The target was Ala-tRNA(Pro) hydrolase from Phyllobacterium sp. YR620: MPKTFDELLQFLDELNIEISTIRHAPVFTVGEAQDLRGQIPGAHTKNLFLKDKKDNFFLVTVDEEAEVDLKTIHSKIGAASRVSFGKPEKLLEYLGLTPGAVSVFGVINDDQHQVRVVLDEGLMQHDTINAHPLSNDATSSIIRDDLLTFLKATGHDPLILKIDGSVPN

The starting design was a 75-residue helical minibinder: MSKRQQLLEFIEEQIEKYPALRPELERLKRRVEEVGGDPSEDDFEDLLLQVHEVAQENSLELFKAMFALKDRVNQ

The predicted pose of the binder on its target:
Amino acid sequence: MPKTFDELLQFLDELNIEISTIRHAPVFTVGEAQDLRGQIPGAHTKNLFLKDKKDNFFLVTVDEEAEVDLKTIHSKIGAASRVSFGKPEKLLEYLGLTPGAVSVFGVINDDQHQVRVVLDEGLMQHDTINAHPLSNDATSSIIRDDLLTFLKATGHDPLILKIDGSVPN
Amino acid sequence: MSKRQQLLEFIEEQIEKYPALRPELERLKRRVEEVGGDPSEDDFEDLLLQVHEVAQENSLELFKAMFALKDRVNQ
């Protein structure tokens, strides 16, 4: 059964990781999204649930405004083919999430390590990272190093490399 | 109906269903219009992936509709 927000908090607490969480309405407009981002410091993320033709699955986490070249990302992340989006049944099965709430925190549900985590190196230059805490009506802030501790505690060793094509080399 | 026209009509339908997504979907619509009437397979697939990304970020219903569109254009 997918873990709840409270179970995520308990997991983080056992690691001595503190997060702060702001509840909000699900965002409906560009103006509402901009207002929310302005109220919460740190880097806001988006998460792409991708697969290759051999059914290797990846969760790629980048800045919300990053430009990801999906045509060529496979060669960077070690996928066996060009990528496509993982189906909603697999997103739910592996990460306990639905579209609109996809988040790096979902790997707490990936007990069998079916999903490879990829983090954009530009994102990881920020001290604080913001992501949905398993729902789309809240945003949680986590210190960068604590995010790495969380990922390793769930059995995920993230690949960190340049993904965002909008950042000069 | 061409793949390009099917994608344009799909995007227009989603703009009506999801007003909050209008800025992003209008941007993608313009990108589809810019490739012309006979895009390469590579260019079309890139556009399809960009629309699919917006779908995953926003709703299960839109995300499922995107898989259905993908099946139709690849028949």
């Amino acid at each position: 059964m997918p873990k709840t927000f409270d179970e995520l908090l308990q997991f983080l607490d056992e690691l001595n990781i503190e997060i702060s969480t702001i509840r909000h309405a699900p965002v409906f407009t560009v103006g509402e999204a901009q207002d929310l981002r302005g109220q919460i410091p740190g880097a806001h993320t988006k998460n792409l649930f991708l697969k290759d033709k051999k059914d290797n699955f990846f969760l790629v986490t980048v800045d919300e405004e990053a430009e990801v070249d999906l045509k060529t990302i496979h060669s960077k992340i070690g996928a066996a083919s060009r990528v496509s989006f993982g189906k909603p049944e697999k997103l739910l099965e592996y990460l306990g999430l639905t579209p609109g709430a996809v988040s790096v925190f979902g790997v707490i549900n990936d007990d069998q390590h079916q999903v490879r985590v990829v983090l954009d190196e530009g994102l990881m230059q920020h001290d604080t990272i913001n992501a949905h805490p398993l729902s789309n009506d809240a945003t949680s802030s986590i210190i960068r190093d604590d995010l790495l501790t969380f990922l390793k505690a769930t059995g995920h060793d993230p690949l960190i490399l340049k993904i965002d094509g909008s950042v000069p080399n | 109906m061409s793949k390009r026209q099917q994608l344009l009509e799909f995007i227009e339908e989603q703009i009506e269903k999801y007003p909050a997504l209008r800025p992003e979907l209008e941007r993608l619509k313009r990108r589809v219009e810019e490739v012309g009437g006979d895009p390469s397979e590579d260019d079309f697939e890139d556009l399809l992936l960009q629309v699919h990304e917006v779908a995953q970020e926003n709703s299960l219903e839109l995300f499922k509709a995107m898989f259905a569109l993908k099946d139709r254009v690849n028949q």

The site centred on the target's K46–F49 strand and the loop carrying F85. Around them lay L70, K71 and R82, the helix residue P88, the loop from P99 to V102, and a patch at F28–V30. From the binder's third helix, L49, H52, E53 and Q56 gathered around target F85, with Q56 also hydrogen bonding to the strand's backbone. The fourth helix laid L60, F63 and F67 across the surface formed by target F85, P88 and P99, while A20 and P23 on the second helix met the F28–V30 patch.

All structures and binding outcomes here were computational predictions, and none was measured. Each trial made one or more swaps in the baseline, meaning the best design up to that point, and was compared with it.

Think of the first trial, F63D, as a large downgrade to predicted binding. On the binder's fourth helix, F63 had rested against target F85, P88 and P99, a nonpolar surface well suited to an aromatic ring. With aspartate there, the binder could not be placed reliably. Trading that packing for a charge was probably more than the starting interface could absorb, and the swap was dropped.

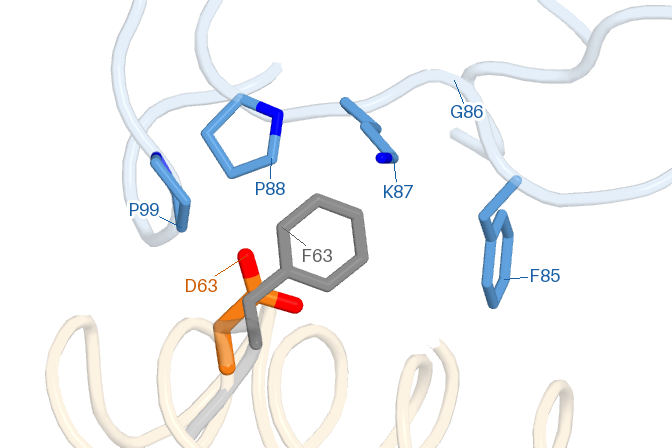
F63D is shown with target F85, P88 and P99, with the old side chain in gray, the new one in orange and target residues in blue. Only one of the repeated predictions is pictured each time, with dashes for its possible hydrogen bonds; some don't hold up in repeat predictions, and the text doesn't count them.

In trial 2, the binder with D42A roughly matched the baseline in predicted binding. D42, on the third helix, had formed a salt bridge with target R82, whereas alanine only grazed target K71. The bridge apparently contributed little, as is common when water competes for both charges. With no gain, D42 stayed.

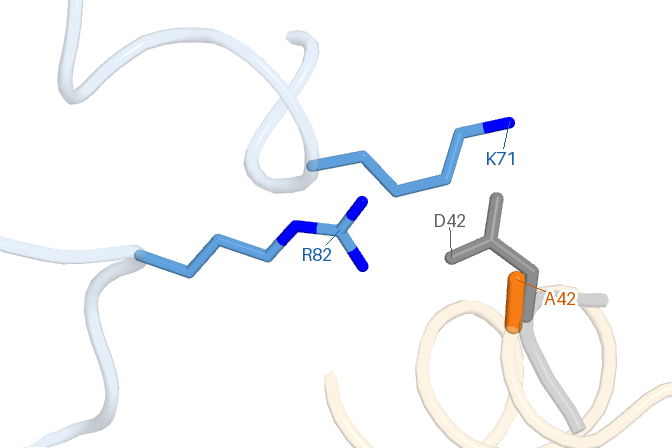
D42A is shown beside target K71 and R82.

S59W/K64H/F67Q, the third trial, sharply weakened predicted binding. Binder F67 had lain against target F85, K87 and P88, while S59 in the binder's loop and K64 on its fourth helix had only brushed target P99 and P88, respectively. No dependable arrangement emerged for the variant. Losing the aromatic ring was a plausible cause, but so was adding a bulky tryptophan to the loop, and the trial could not separate the swaps.

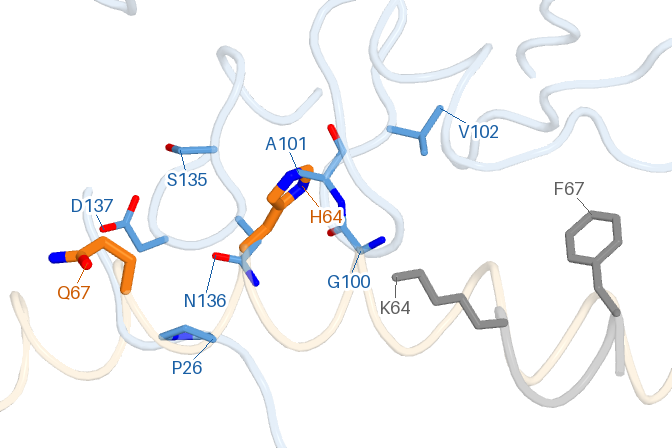
F67Q and K64H are shown with the variant laid onto the baseline's pose, alongside target P26, G100, V102 and N136.

Per the model, binding after Q56H in trial 4 moved steeply downward. Binder Q56 had hydrogen bonded to the backbone of target N47 and F49, nestled against F85 and V102, and paired its own backbone with that of G100. The histidine variant had no trustworthy placement. A rigid ring probably could not reproduce the reach and hydrogen bond geometry of glutamine's flexible amide.

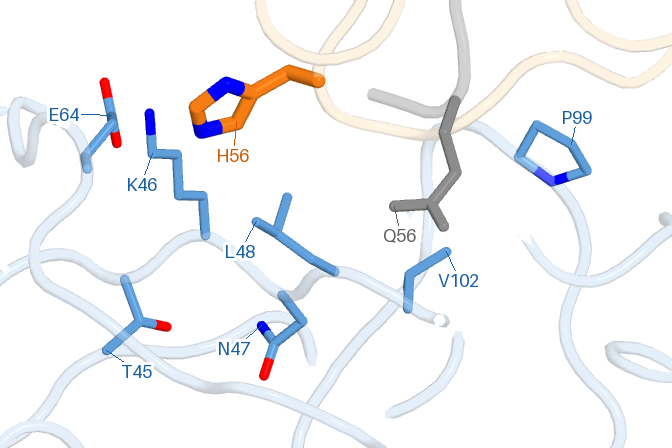
Q56H is shown with the variant overlaid on the baseline's pose, near target K46, N47, L48 and V102.

When D46E/L49Y/E57M was introduced in trial 5, the modelled complex was far weaker. All three positions lay on the binder's third helix. D46 had touched target K71 while sitting near the like charge of D69, L49 had fitted against target L70 and F85, and E57 had leaned on target K46. The variant's position was too uncertain to read new contacts. Tyrosine may have been too large or polar for the leucine's place, though either of the other swaps could have contributed.

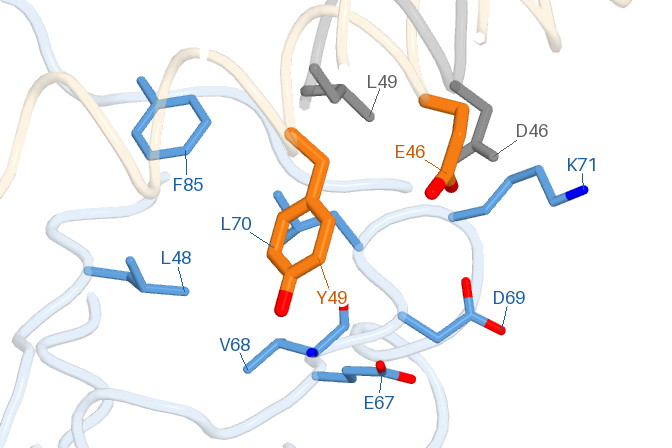
L49Y and D46E are shown with the variant set on the baseline's pose, among target D69, L70, K71 and F85.

What E45N/Q56N/S59R produced in trial 6 was much weaker predicted binding. Binder E45 and S59 had made only glancing contact with target R82 and P99, respectively, so Q56 was the most deeply engaged residue changed. Again the binder found no convincing placement. Asparagine keeps the amide but is one carbon shorter, and may have fallen short of the target's strand. That reading agreed with Q56H, although the accompanying swaps left it unproven.

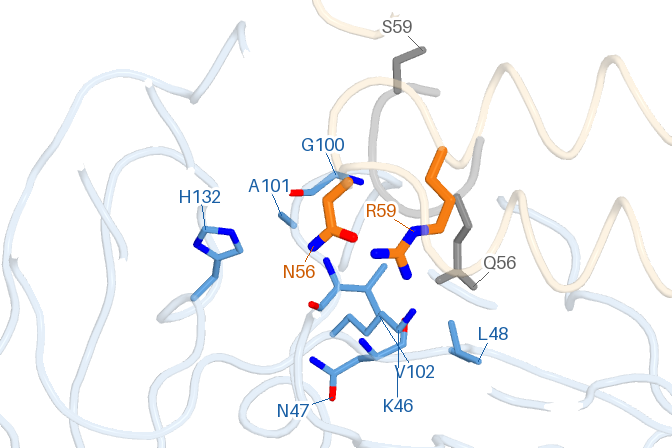
Q56N and S59R are shown with the variant laid onto the baseline's pose, near target N47, L48, G100 and V102.

Trial 7, A20T/S59G/L60R, is best thought of as a downgrade to predicted binding. Binder T20 only skimmed target F28 and T29, where alanine had sat snugly, and G59 lost serine's light touch on target P99. R60 still met P99 but gave up leucine's contact with target P88.

The binder also shifted. Its E45 reached target S84 and the backbone of F85, its D46 formed a salt bridge with target K71, and its E53 left target L48. The new polar contacts apparently did not repay the lost packing, though no single swap could be blamed.

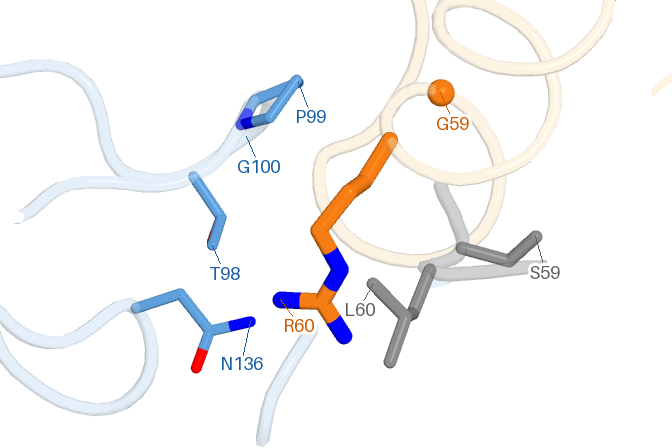
L60R and S59G are shown with the old binder laid onto the new pose, beside target T98, P99 and G100.

The binder with L60I, in trial 8, was predicted to underperform the baseline by a wide margin. L60 had spanned target P88 and P99, whereas isoleucine met T98 and P99 in a displaced pose. Binder E45 again reached target S84 and F85, while A20 lost target F28, and D42 replaced D46 against target K71. Isoleucine is about as hydrophobic as leucine but branches closer to the backbone, so shape was the likely difficulty in this baseline.

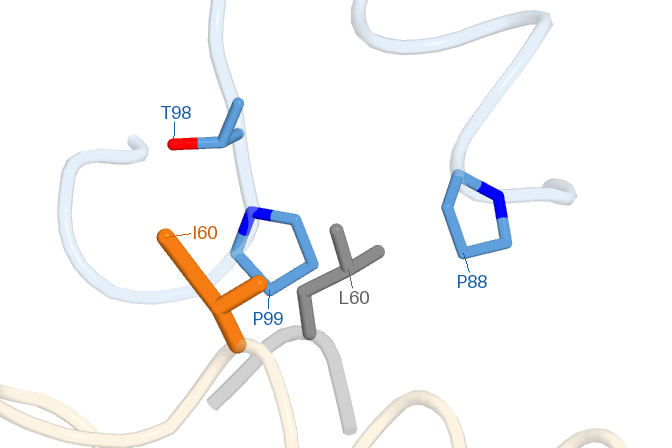
L60I is shown with target P88, T98 and P99.

N58Y weakened predicted binding in trial 9. At the end of the binder's third helix, N58 had scarcely reached target G100. Tyrosine extended onto target F28, T29 and V30, and binder E24 also gained contact with V30, but binder A20 lost its hold on F28. The ring may have competed with the second helix for that patch, although the contacts did not clearly explain the decline.

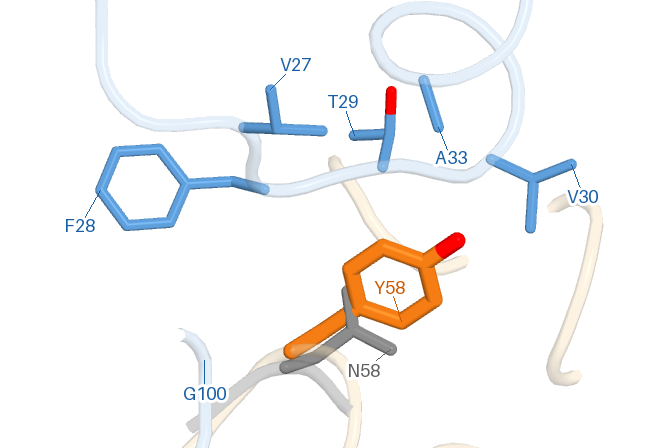
N58Y is shown near target F28, T29, V30 and G100.

Per the model, binding after E53Q in trial 10 moved neither up nor down to any real degree. Binder E53 had formed a salt bridge with target K46 and lain against L48 and F85. Glutamine, similar in size but uncharged, kept the packing and lost the bridge. This suggested that the charge was dispensable, and the baseline stayed unchanged.

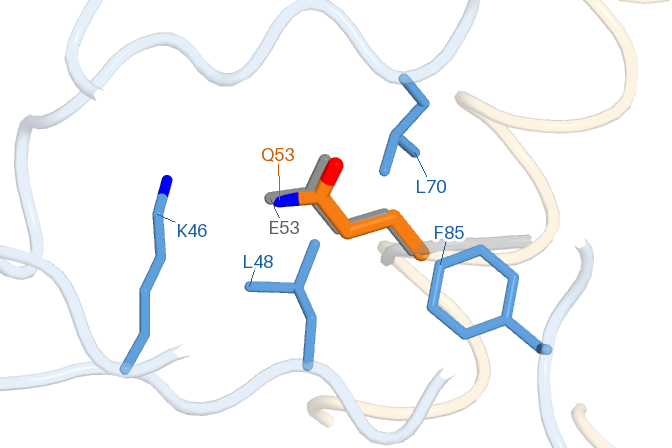
E53Q is shown among target K46, L48, L70 and F85.

When E53F was introduced in trial 11, the predicted complex was weaker. Phenylalanine touched target K46, L48 and F85 and could form no salt bridge. Since glutamine had surrendered the same bridge without penalty, the ring's bulk or rigidity was the likelier problem. Nonpolar neighbours did not guarantee that a large nonpolar side chain would fit well.

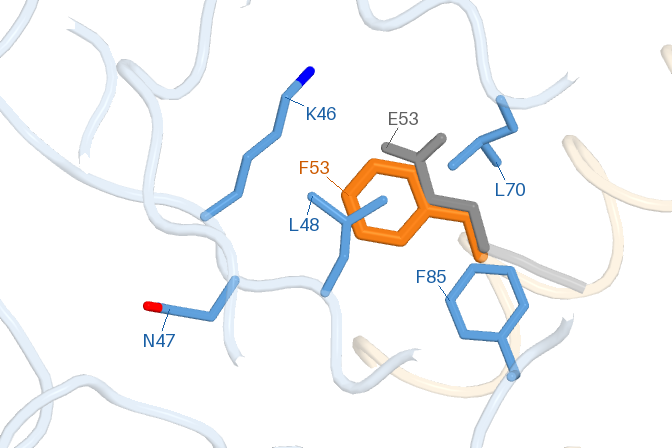
E53F is shown with target K46, N47, L48, L70 and F85.

What E53D produced in trial 12 was far weaker computed binding. Aspartate preserved the salt bridge to target K46 but lost the packing against L48 and F85. The binder slid, bringing its own E45 and L48 to target F85 and pulling A20 off target F28 and D46 off target K71. A charge held on so short a side chain may have been satisfied only at the expense of the overall fit. The starting design remained the baseline.

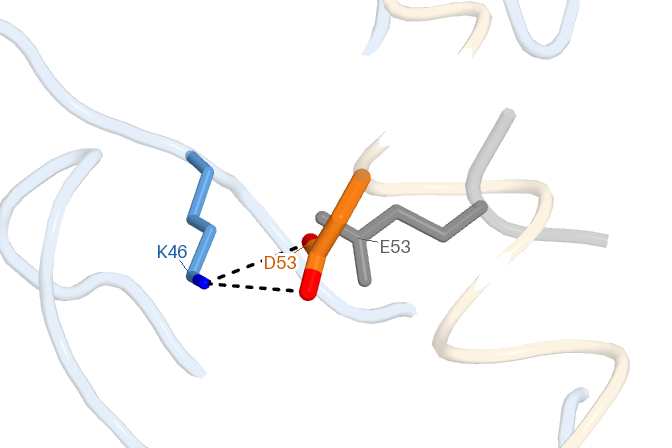
E53D is shown beside target K46, with the old binder overlaid on the new pose.

Think of H52S/E53A/L62F, trial 13, as an upgrade to predicted binding. Binder S52 and A53 both still lay against target F85, though position 53 gave up target L48 and the bridge to K46. On the fourth helix, F62 had no persistent contact with the target, just like the leucine before it.

Smaller side chains may have let the third helix settle more comfortably around target F85, or F62 may have helped within the binder's own fold. None of these swaps was tried alone, so the credit belonged to the set. All three were carried forward as the new baseline.

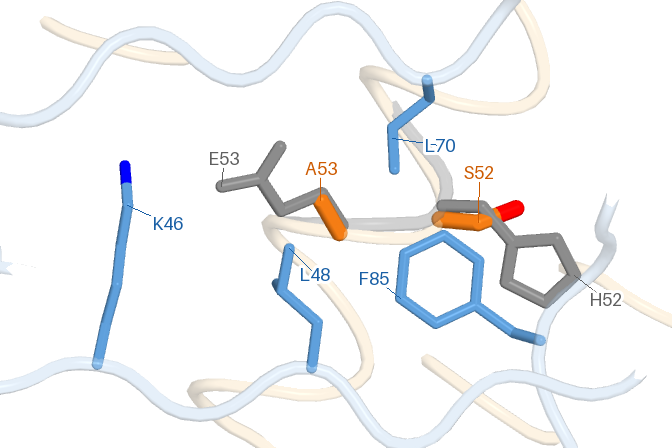
E53A and H52S are shown with target K46, L48, L70 and F85.

In trial 14, the binder with E24V was predicted to bind about as well as this baseline. Neither glutamate nor valine at this second-helix position engaged the target consistently. The added hydrophobic surface seemingly had no partner, and the swap was not kept.

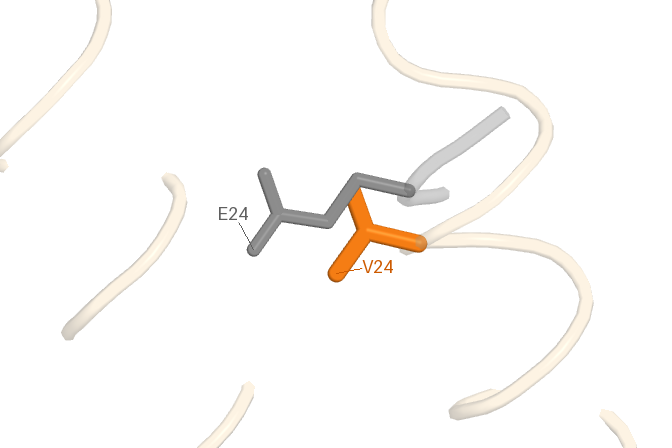
E24V is shown with no target residue close enough to draw.

R4H, in trial 15, had essentially no effect on predicted binding. The position lay on the binder's first helix and made no lasting target contact before or after the swap. Removing a positive charge there presumably left the interface undisturbed, and R4 was retained.

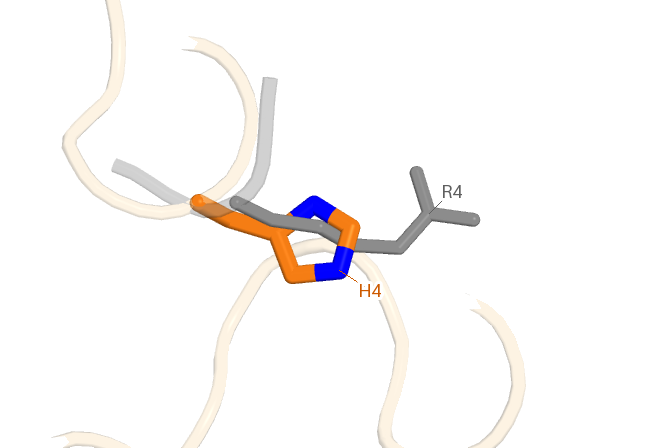
R4H is shown without target residues, since none lay within drawing range.

Per the model, binding after F63D in trial 16 moved upward. Binder F63 had covered target F85, P88 and P99. Aspartate touched only P99, while binder F67 gained contact with target G86. D63 was carried into the baseline.

This same swap had been severely damaging in trial 1, and the only difference in sequence was H52S/E53A/L62F. Those swaps may have changed how the third and fourth helices sat around target F85, making the ring unnecessary and letting F67 settle against the loop. The contacts alone did not establish why aspartate was favored.

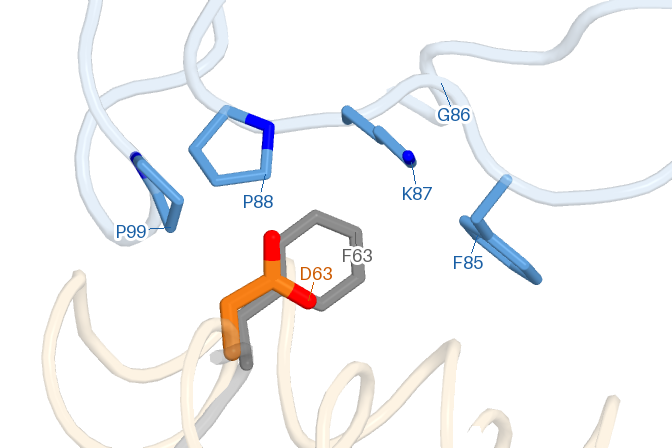
F63D is shown alongside target F85, G86, K87, P88 and P99.

When L21I/E57T/F67Y was introduced in trial 17, the modelled complex was about as tight as before. Binder Y67 stayed against target K87 and P88 and hydrogen bonded to the backbone of F85 and G86. I21 lost a faint contact with target F28, and T57 remained at the fringe of the interface.

Elsewhere, binder A20 reached target V27, Q56 gained a hydrogen bond to target G86 but left V102, and L60 formed a backbone hydrogen bond with target P99. The extra bonds brought no net benefit, perhaps because polar groups must shed water to form them. The swaps were not adopted.

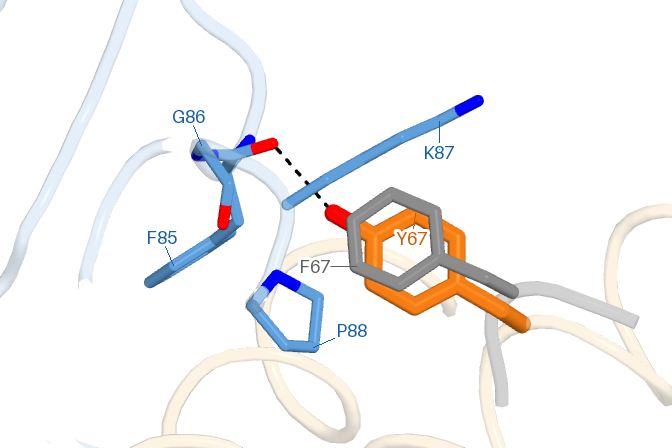
F67Y is shown with target F85, G86, K87 and P88.

What L60I produced in trial 18 was essentially unaltered predicted binding. Isoleucine now lay against both target P88 and P99, as leucine did, whereas in trial 8 it had lost P88 and the binder had moved. Reaching both prolines therefore seemed more important than which of the two side chains did it. L60 stayed.

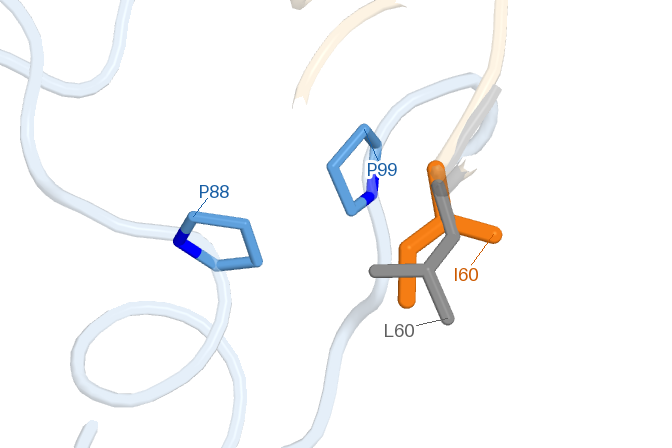
L60I is shown beside target P88 and P99.

The best design overall carried H52S/E53A/L62F/F63D, had a confidently modelled interface, and was predicted to bind far better than the start: MSKRQQLLEFIEEQIEKYPALRPELERLKRRVEEVGGDPSEDDFEDLLLQVSAVAQENSLEFDKAMFALKDRVNQ

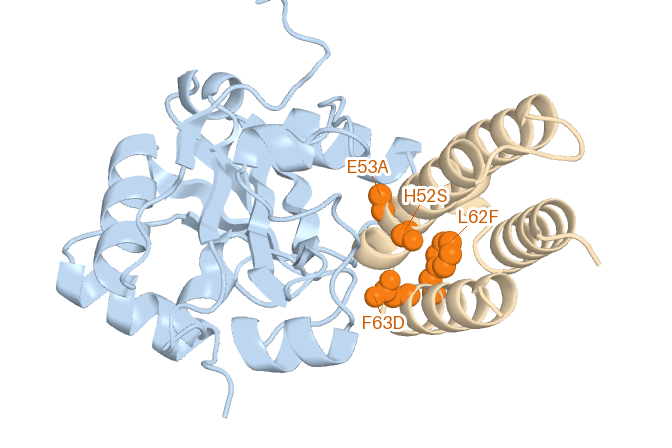
The whole final complex is shown with the target in pale blue, the binder in pale orange and the side chains that differ from the start as orange spheres.

For this target, the predictions favored a binder fitted closely around F85, with glutamine at binder position 56. In the final design, Q56 hydrogen bonded to the backbone of target F49 and G100 and lay against F49, F85 and V102, and both variants that replaced it fared far worse. Nearby, the preferred arrangement had binder L49 against target L70 and F85, with the small S52 and A53 on F85, a pair tested only together with F62. The fourth helix did best with an aliphatic residue at 60 spanning target P88 and P99 and an aromatic ring at 67 along G86–P88. At the edges, binder A20 covered target F28 and T29, and D42 paired with target K71 and R82, although its charge had been dispensable in the starting design.

The predictions argued against phenylalanine or aspartate at binder position 53, tyrosine at 58, and changes that shifted the binder so that E45 met the backbone of target F85. Extra salt bridges and hydrogen bonds were no assurance of tighter predicted binding, and the swaps at binder positions 4 and 24 offered nothing. Aspartate at 63 was favored only once H52S/E53A/L62F was present, so those swaps are best kept together, and a rejected swap deserves another look after its neighbours change.